The target is hydrogenase maturation factor: MCLAVPAKIISVEDGVAEVDLNGTTYKASLMLTPEAKTGDYILLHTGYAIQVIDEKDALETLEIFKQMEML

The starting binder is a nanobody, numbered sequentially along its chain: EVQLVESGGGLVQAGGSLRLSCAASGFTVSDYNMGWYRQAPGKQRVVVASILRNGSTIYPDSVKGRFTISRDNAKNTVYLQMNSLKPEDTAVYYCAKYIYDDDGAGQHWGQGTQVTVSS

Predicted structure:
Amino acid sequence: MCLAVPAKIISVEDGVAEVDLNGTTYKASLMLTPEAKTGDYILLHTGYAIQVIDEKDALETLEIFKQMEML
Amino acid sequence: EVQLVESGGGLVQAGGSLRLSCAASGFTVSDYNMGWYRQAPGKQRVVVASILRNGSTIYPDSVKGRFTISRDNAKNTVYLQMNSLKPEDTAVYYCAKYIYDDDGAGQHWGQGTQVTVSS
Repeated sequence: MCLAVPAKIISVEDGVAEVDLNGTTYKASLMLTPEAKTGDYILLHTGYAIQVIDEKDALETLEIFKQMEML
Repeated sequence: EVQLVESGGGLVQAGGSLRLSCAASGFTVSDYNMGWYRQAPGKQRVVVASILRNGSTIYPDSVKGRFTISRDNAKNTVYLQMNSLKPEDTAVYYCAKYIYDDDGAGQHWGQGTQVTVSS
């Protein structure tokens, strides 16, 4: 089972976001979420930002992953 | 008022199964991330299962494949199915409602139900 992981967009260039996930930077395609902007939280799955999500929901979900030692 | 009432704990032989229930009131379980935690004597309370608002489930490696969290939205109840129980699973099990507010992440807890797994 592959879970989508919340991450914060730190920059956007040419349809690709750099996202921060627990202190590590990854690249995410915005093909599915073209409205996403710097400062937004997204769900990262298989190299794509698949959804823009609320900050509180993102931080709550990240805390659960941290408690499970998955980050 | 938020209330979480756990039930279904008891004494079981190693290899056995138990199903825990968490009856919730004062909120709708499907609107929140929910979880099960456990606390063994002298140890910290640790998470053993979570079910996210969107229905995704998450488990630590120690129980993955043996424990299953689920919910019944019509009964406003969260379950923990525990299979292939080991003596190491002996603990008080707590239902939790995840919250996030201005003070950060936290949980509302139930009162707990004792699970004891004998050799």

All structures and binding changes described here are computed predictions, not experimental observations.

What does phenylalanine in place of the binder's Thr57 do to predicted affinity for the target? It leaves it about unchanged. Threonine at this CDR2 position makes no steady contact, and the larger ring only grazes the target's Leu3, probably burying too little surface to matter. The starting design remains the parent sequence, the best so far and the basis for the next mutant.

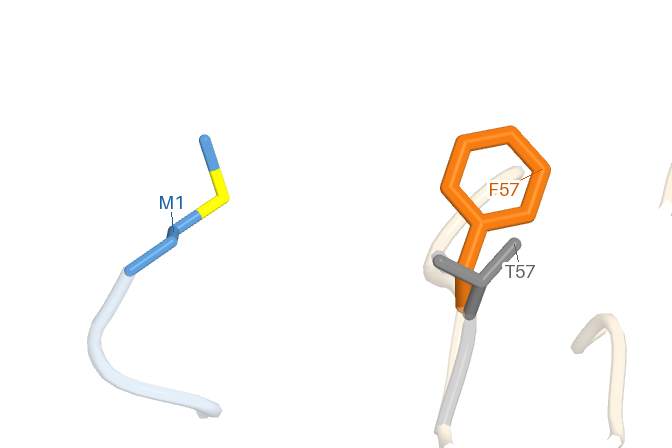
Phenylalanine (orange) in place of the binder's Thr57 (gray), with target Met1 (blue). In every panel, a dashed line is a polar contact in that particular model; some don't hold up in repeat predictions, and the text doesn't count them.

Is predicted binding worse or better with tyrosine in place of Asn33? Worse. This CDR1 asparagine hydrogen-bonds to target Glu60 and rests against target Ile64, both in a helix. The mutant cannot be placed reliably on the target, perhaps because the ring is too bulky for a spot that suits a small polar group. Asn33 stays.

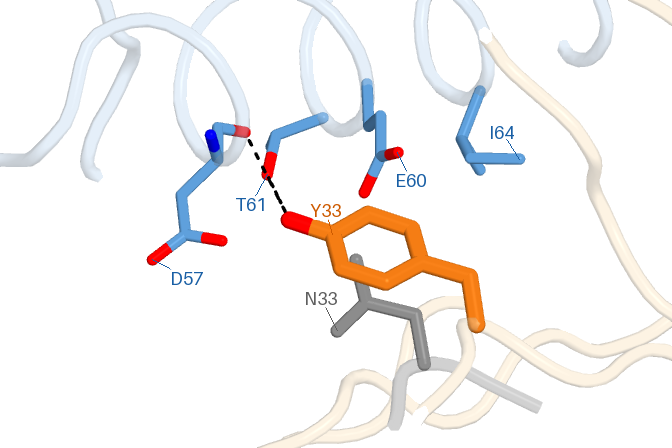
Tyrosine in place of Asn33, with target Asp57, Glu60, Thr61 and Ile64.

Which prediction fits lysine in place of Tyr100: stronger binder, weaker binder or no change? Weaker binder. Tyr100, in CDR3, lies against target Lys56, Leu59 and Glu60 and makes a backbone hydrogen bond to that glutamate. No dependable complex emerges with lysine, which removes a broad ring and might bring a positive charge too near the target's Lys56. The substitution is dropped.

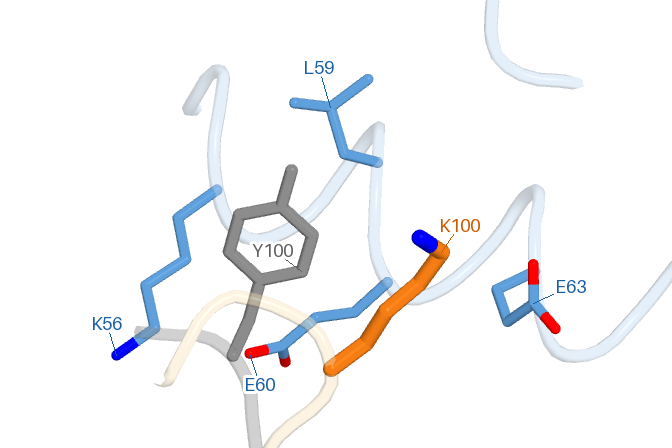
Lysine in place of Tyr100, with target Lys56, Leu59, Glu60 and Glu63.

Does tyrosine in place of Ile99 tighten or loosen the modelled complex? It tightens it. Either residue at this CDR3 position makes a backbone hydrogen bond to target Glu60, so the direct contact does not explain the gain. Nearby, binder Asp102 gains a salt bridge with target Lys56, while binder Tyr100 loses its backbone bond to target Glu60. The benefit may come from a shift in how the loop sits. This mutant becomes the parent sequence.

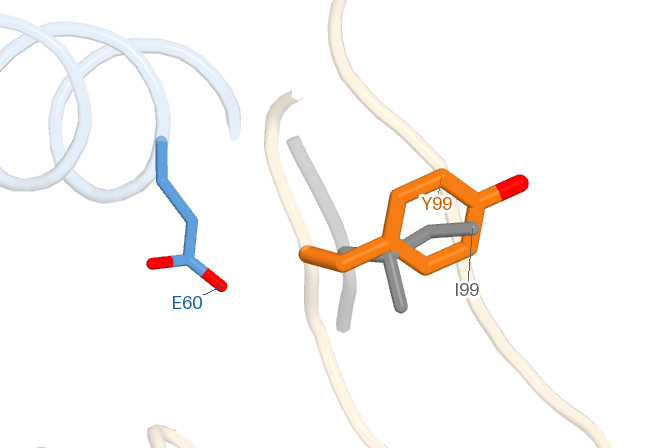
Tyrosine in place of Ile99, with target Glu60.

What does proline in place of Asn33 do to computed affinity? It lowers it sharply. In the current parent sequence, Asn33 hydrogen-bonds to target Thr61 and touches target Ile64. The mutant has no trustworthy bound structure. Proline cannot donate a hydrogen bond and also constrains the backbone, and either property could be responsible. Asparagine is kept.

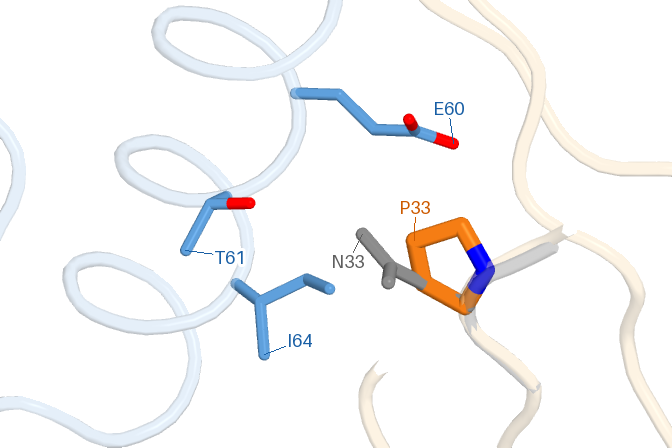
Proline in place of Asn33, laid onto the parent's pose, with target Glu60, Thr61 and Ile64.

Is modelled binding worse or better with valine in place of Ile58 and serine in place of Ala105? Neither; it is about the same. In CDR2, valine reaches the same hydrophobic target residues as isoleucine: Leu3, Phe65, Met68 and Met70. In CDR3, serine gives up alanine's contact with target Glu63, while binder Tyr100 regains its backbone bond to target Glu60. The substitutions may each be harmless or may offset one another. Neither is carried forward.

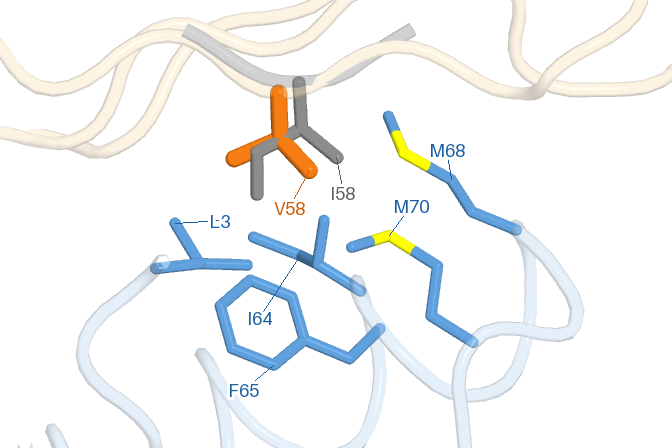
Valine in place of Ile58, with target Leu3, Ile64, Phe65, Met68 and Met70.

With Tyr99 now in the binder, does lysine in place of Tyr100 give a predicted stronger binder, weaker binder or no change? A much weaker binder. Lysine still touches target Lys56 and Leu59 but no longer lies against target Glu60, which also loses its salt bridge with binder Arg53. A flexible, charged chain seems a poor substitute for a flat ring on this stretch of helix. The parent sequence stands.

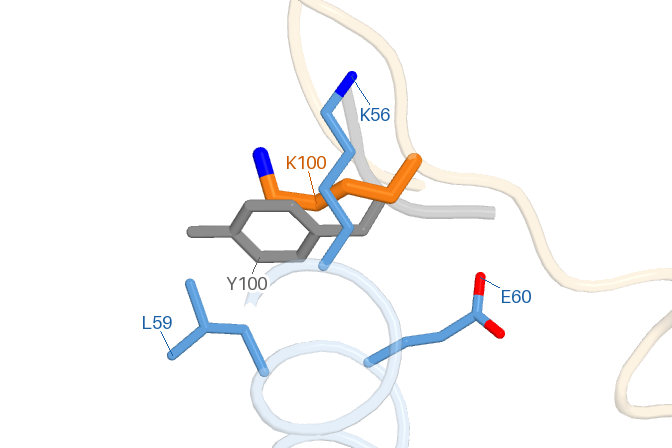
Lysine in place of Tyr100, with target Lys56, Leu59 and Glu60.

Do lysine in place of Asn33 and methionine in place of Tyr98 tighten or loosen the computed complex? They loosen it greatly. In the parent sequence, Asn33 contacts target Thr61 and Ile64, and Tyr98 in CDR3 covers target Glu60 and Ile64. The mutant docks differently: its lysine forms a salt bridge with target Glu35 and a hydrogen bond to the backbone of target Leu32, a residue the methionine also touches. These contacts apparently cannot make up for those lost on the helix. Neither substitution can be blamed alone, and both are discarded.

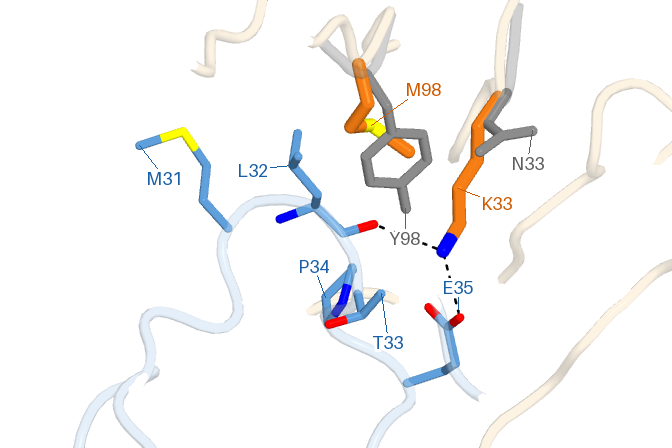
Lysine and methionine in place of Asn33 and Tyr98, with the parent laid onto the new pose beside target Met31 to Glu35.

What do isoleucine in place of Tyr98 and leucine in place of Tyr100 do to expected affinity? They lower it a great deal. Isoleucine keeps the contact with target Ile64 but loses target Glu60. Leucine rests on target Leu59 and Glu60 and makes backbone hydrogen bonds to target Lys56 and Glu60, yet no longer packs against that lysine. The binder also loses the Tyr99 backbone bond and the Asp102 salt bridge. Hydrophobic character alone seems insufficient to replace this pair of rings, and both tyrosines stay.

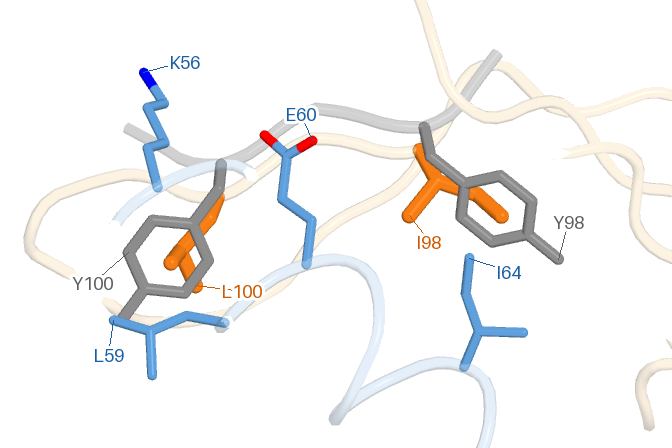
Isoleucine and leucine in place of Tyr98 and Tyr100, with target Lys56, Leu59, Glu60 and Ile64.

Is binding predicted to be worse or better with valine in place of Tyr100? Worse. Valine touches target Lys56, Leu59 and Glu60 as tyrosine does, but its neighbours in the loop suffer. Binder Tyr98 stops packing against target Glu60, binder Tyr99 loses its backbone bond to it, and binder Asp102 parts from target Lys56. This suggests that the ring helps hold CDR3 in position. Valine is not adopted.

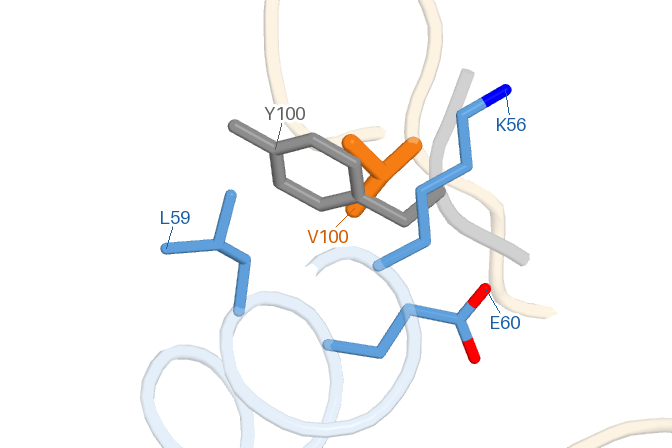
Valine in place of Tyr100, with target Lys56, Leu59 and Glu60.

In the parent sequence carrying Tyr99, which prediction fits tyrosine in place of Asn33: stronger binder, weaker binder or no change? A far weaker binder. Whereas asparagine fits against target Thr61 and Ile64, the mutant has no convincing docked arrangement. Crowding is again plausible, and the altered CDR3 does not appear to relieve it. Asn33 is retained.

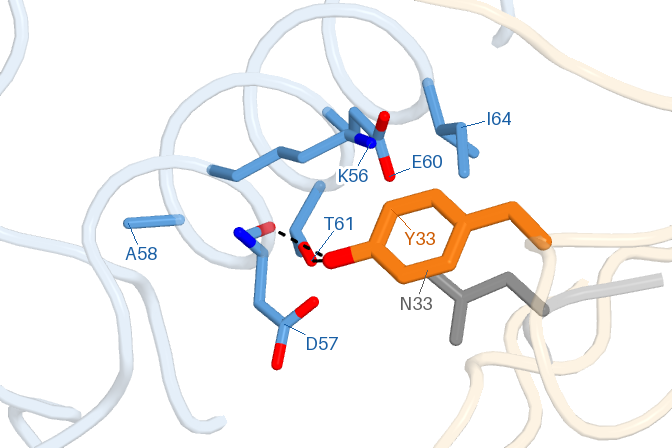
Tyrosine in place of Asn33, with target residues including Asp57, Glu60, Thr61 and Ile64.

In the model, do histidine in place of Ile58 and arginine in place of Tyr98 tighten or loosen the complex? They loosen it severely. Ile58 normally sits among target Leu3, Phe65, Met68 and Met70, and Tyr98 against target Glu60 and Ile64. The mutant's placement is too uncertain to assign new contacts. Both substitutions put more polar groups at packing sites, where burial is probably costly, but their effects cannot be separated. Neither is kept.

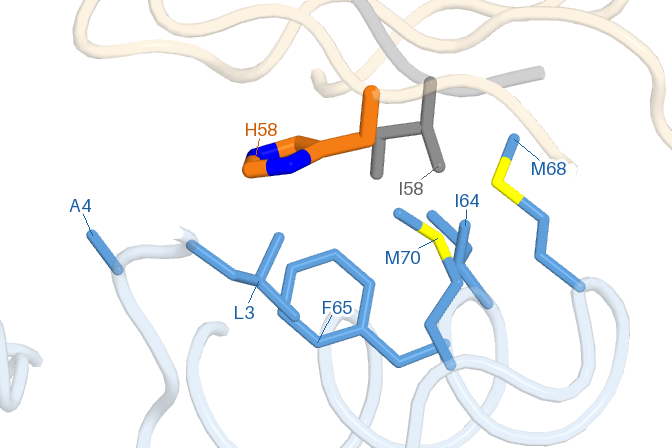
Histidine in place of Ile58, with target residues including Leu3, Phe65, Met68 and Met70.

What does lysine in place of Tyr98 do to modelled affinity? It lowers it steeply. A salt bridge with target Glu60 might look attractive, but no reliable complex is predicted. Tyrosine lies across both that glutamate and target Ile64, so this position seems to need a broad packing surface more than a complementary charge. The parent sequence is unchanged.

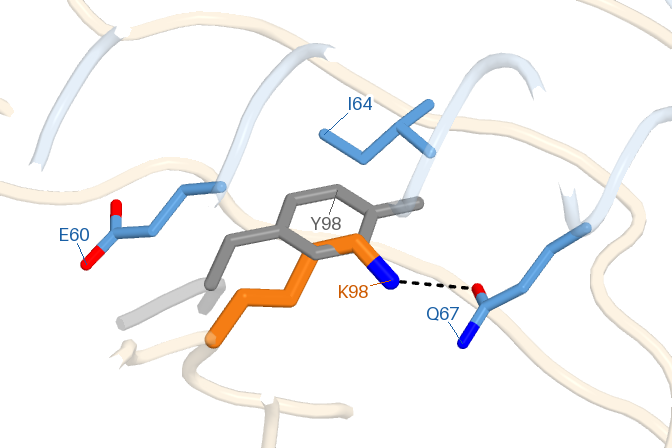
Lysine in place of Tyr98, with target Glu60, Ile64 and Gln67.

Is computed binding worse or better with valine in place of Leu52? Much worse. This CDR2 leucine presses against target Thr61, which the shorter valine hardly reaches. Binder Ser50 picks up contact with target Ile64, and binder Tyr100 a backbone bond to target Glu60, but the binder's Arg53, Tyr98 and Tyr99 all lose their interactions with that glutamate. Leucine's reach may help seat the helix against the loops. Leu52 stays.

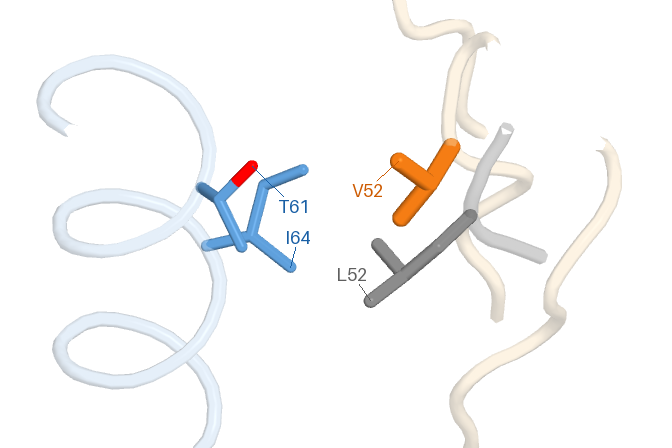
Valine in place of Leu52, with target Thr61 and Ile64.

Where does the prediction put serine in place of Arg53 together with glutamine in place of Ser56: stronger binder, weaker binder or no change? Stronger binder. Both positions lie in CDR2. Ser53 makes no steady contact, giving up arginine's salt bridges with target Asp57 and Glu60. But where Ser56 only brushes target Leu3, glutamine packs against it and hydrogen-bonds to the backbone of target Ala4. Binder Ile58 loses its contact with target Leu3, and the backbone bond to target Glu60 passes from binder Tyr99 to Tyr100. The new hold on the target's N-terminal loop plausibly outweighs the losses, although neither substitution is tested alone. Both enter the parent sequence.

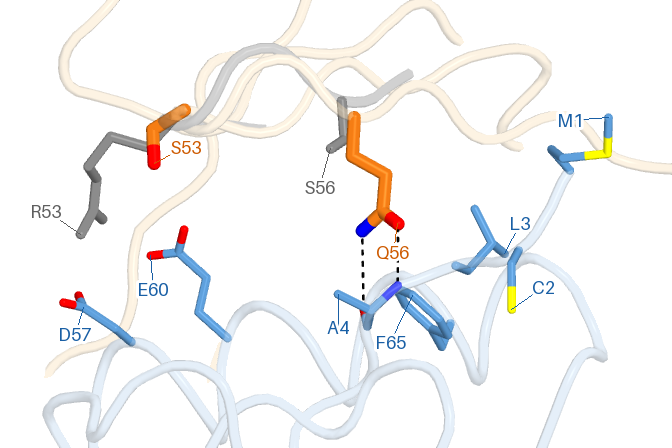
Serine and glutamine in place of Arg53 and Ser56, with target residues including Leu3, Ala4, Asp57 and Glu60.

Do tyrosine in place of Asp102 and leucine in place of Gln107 tighten or loosen the predicted complex? They loosen it greatly. Of these CDR3 residues, Asp102 pairs with target Lys56, while Gln107 only skims target Gln67. The mutant cannot be docked with confidence. Removing the salt bridge is a reasonable suspect, but the leucine could also contribute. Both substitutions are dropped.

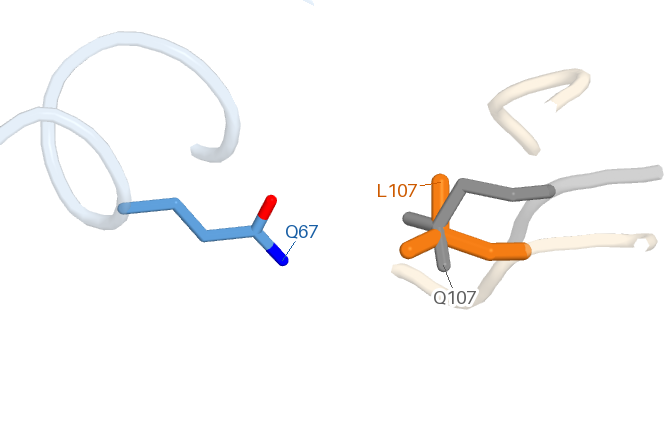
Leucine in place of Gln107, with target Gln67.

What does arginine in place of Gln56 do to predicted affinity? It lowers it sharply. Glutamine's packing against target Leu3 and its bond to the backbone of target Ala4 disappear, arginine finds no lasting partner, and the binder shifts to another pose. A longer, charged side chain seems unable to settle against this nonpolar loop. Gln56 stays.

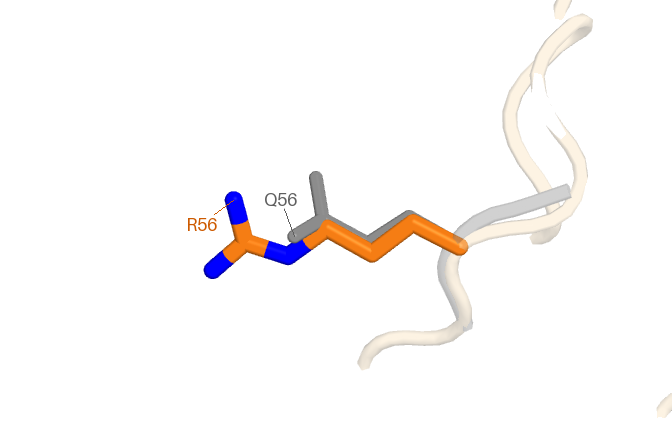
Arginine in place of Gln56, with the parent laid onto the new pose and no target residue near enough to draw.

Is binding expected to be worse or better with glutamate in place of Gln56? Far worse. The mutant yields no credible bound structure, even though glutamate has nearly the shape of glutamine. It lacks the amide hydrogens that probably bond to the backbone of target Ala4, and it would bring a charge beside target Leu3. A neutral donor appears to suit this site, and glutamine is retained.

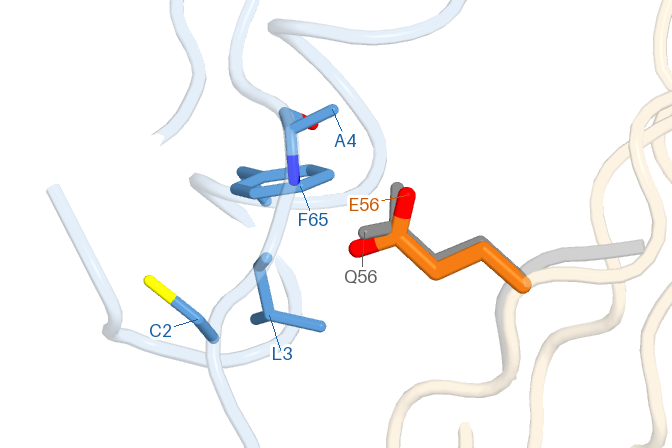
Glutamate in place of Gln56, laid onto the parent's pose, with target Cys2, Leu3, Ala4 and Phe65.

Which prediction fits leucine in place of Ile58: stronger binder, weaker binder or no change? Stronger binder. Leucine keeps the contacts with target Phe65, Met68 and Met70 and restores the one with target Leu3, although binder Leu52 no longer packs against target Thr61. The two side chains are the same size, so branching farther from the backbone may simply fit this hydrophobic patch better. The substitution is kept.

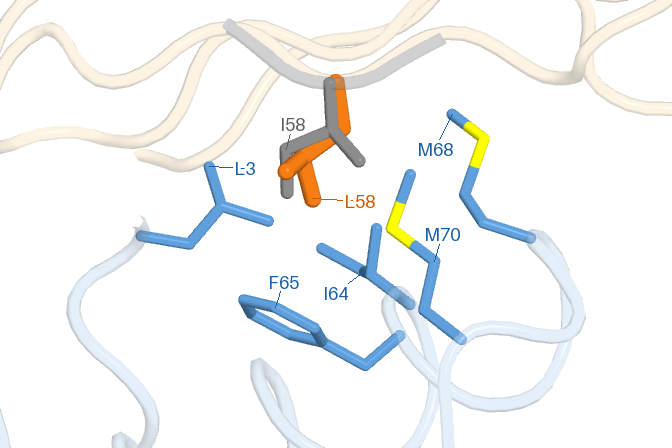
Leucine in place of Ile58, with target Leu3, Ile64, Phe65, Met68 and Met70.

The best design in the series carries Ser53, Gln56, Leu58 and Tyr99. It has a confidently modelled interface and is predicted to bind far better than the start.

Its sequence is: EVQLVESGGGLVQAGGSLRLSCAASGFTVSDYNMGWYRQAPGKQRVVVASILSNGQTLYPDSVKGRFTISRDNAKNTVYLQMNSLKPEDTAVYYCAKYYYDDDGAGQHWGQGTQVTVSS

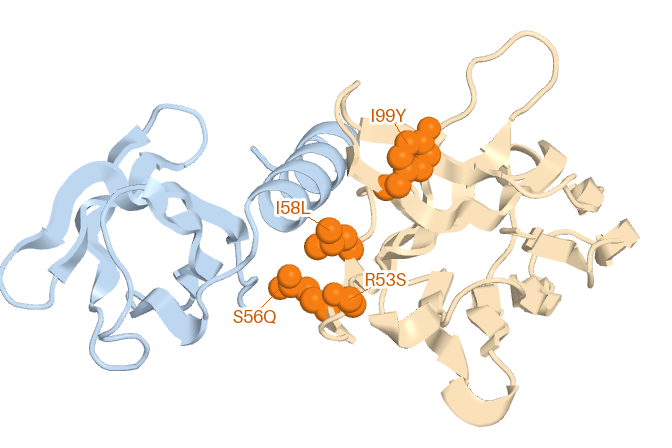
The whole final complex, with the target pale blue, the binder pale orange and side chains that differ from the start as orange spheres.

The predictions favor a binder that covers the target's helix from Lys56 to Met68 and also reaches its N-terminal loop. Along the helix, they favor aromatic rings at binder positions 98 and 100, with Tyr98 on target Glu60 and Ile64 and Tyr100 on target Lys56, Leu59 and Glu60. Binder position 33 suits a small polar amide that hydrogen-bonds to target Glu60 and Thr61. Tyrosine at binder position 99 seems to help indirectly, accompanied by a salt bridge from binder Asp102 to target Lys56. Farther along, the binder's framework contributes Tyr37, bonded to target Gln67, and Val47 and Pro60, packed against target Met68.

In CDR2, the predictions favor neutral glutamine at position 56, against target Leu3 and Ala4, and an aliphatic side chain at 58, with leucine the best of those tried for the patch of target Leu3, Phe65, Met68 and Met70. The salt bridges of binder Arg53 can be spared, at least when Gln56 is present. What the predictions disfavor in the binder is a charge of either sign at 56, tyrosine or proline at 33, shortening Leu52 to valine, and trading the rings at 98 and 100 for charged or smaller aliphatic side chains.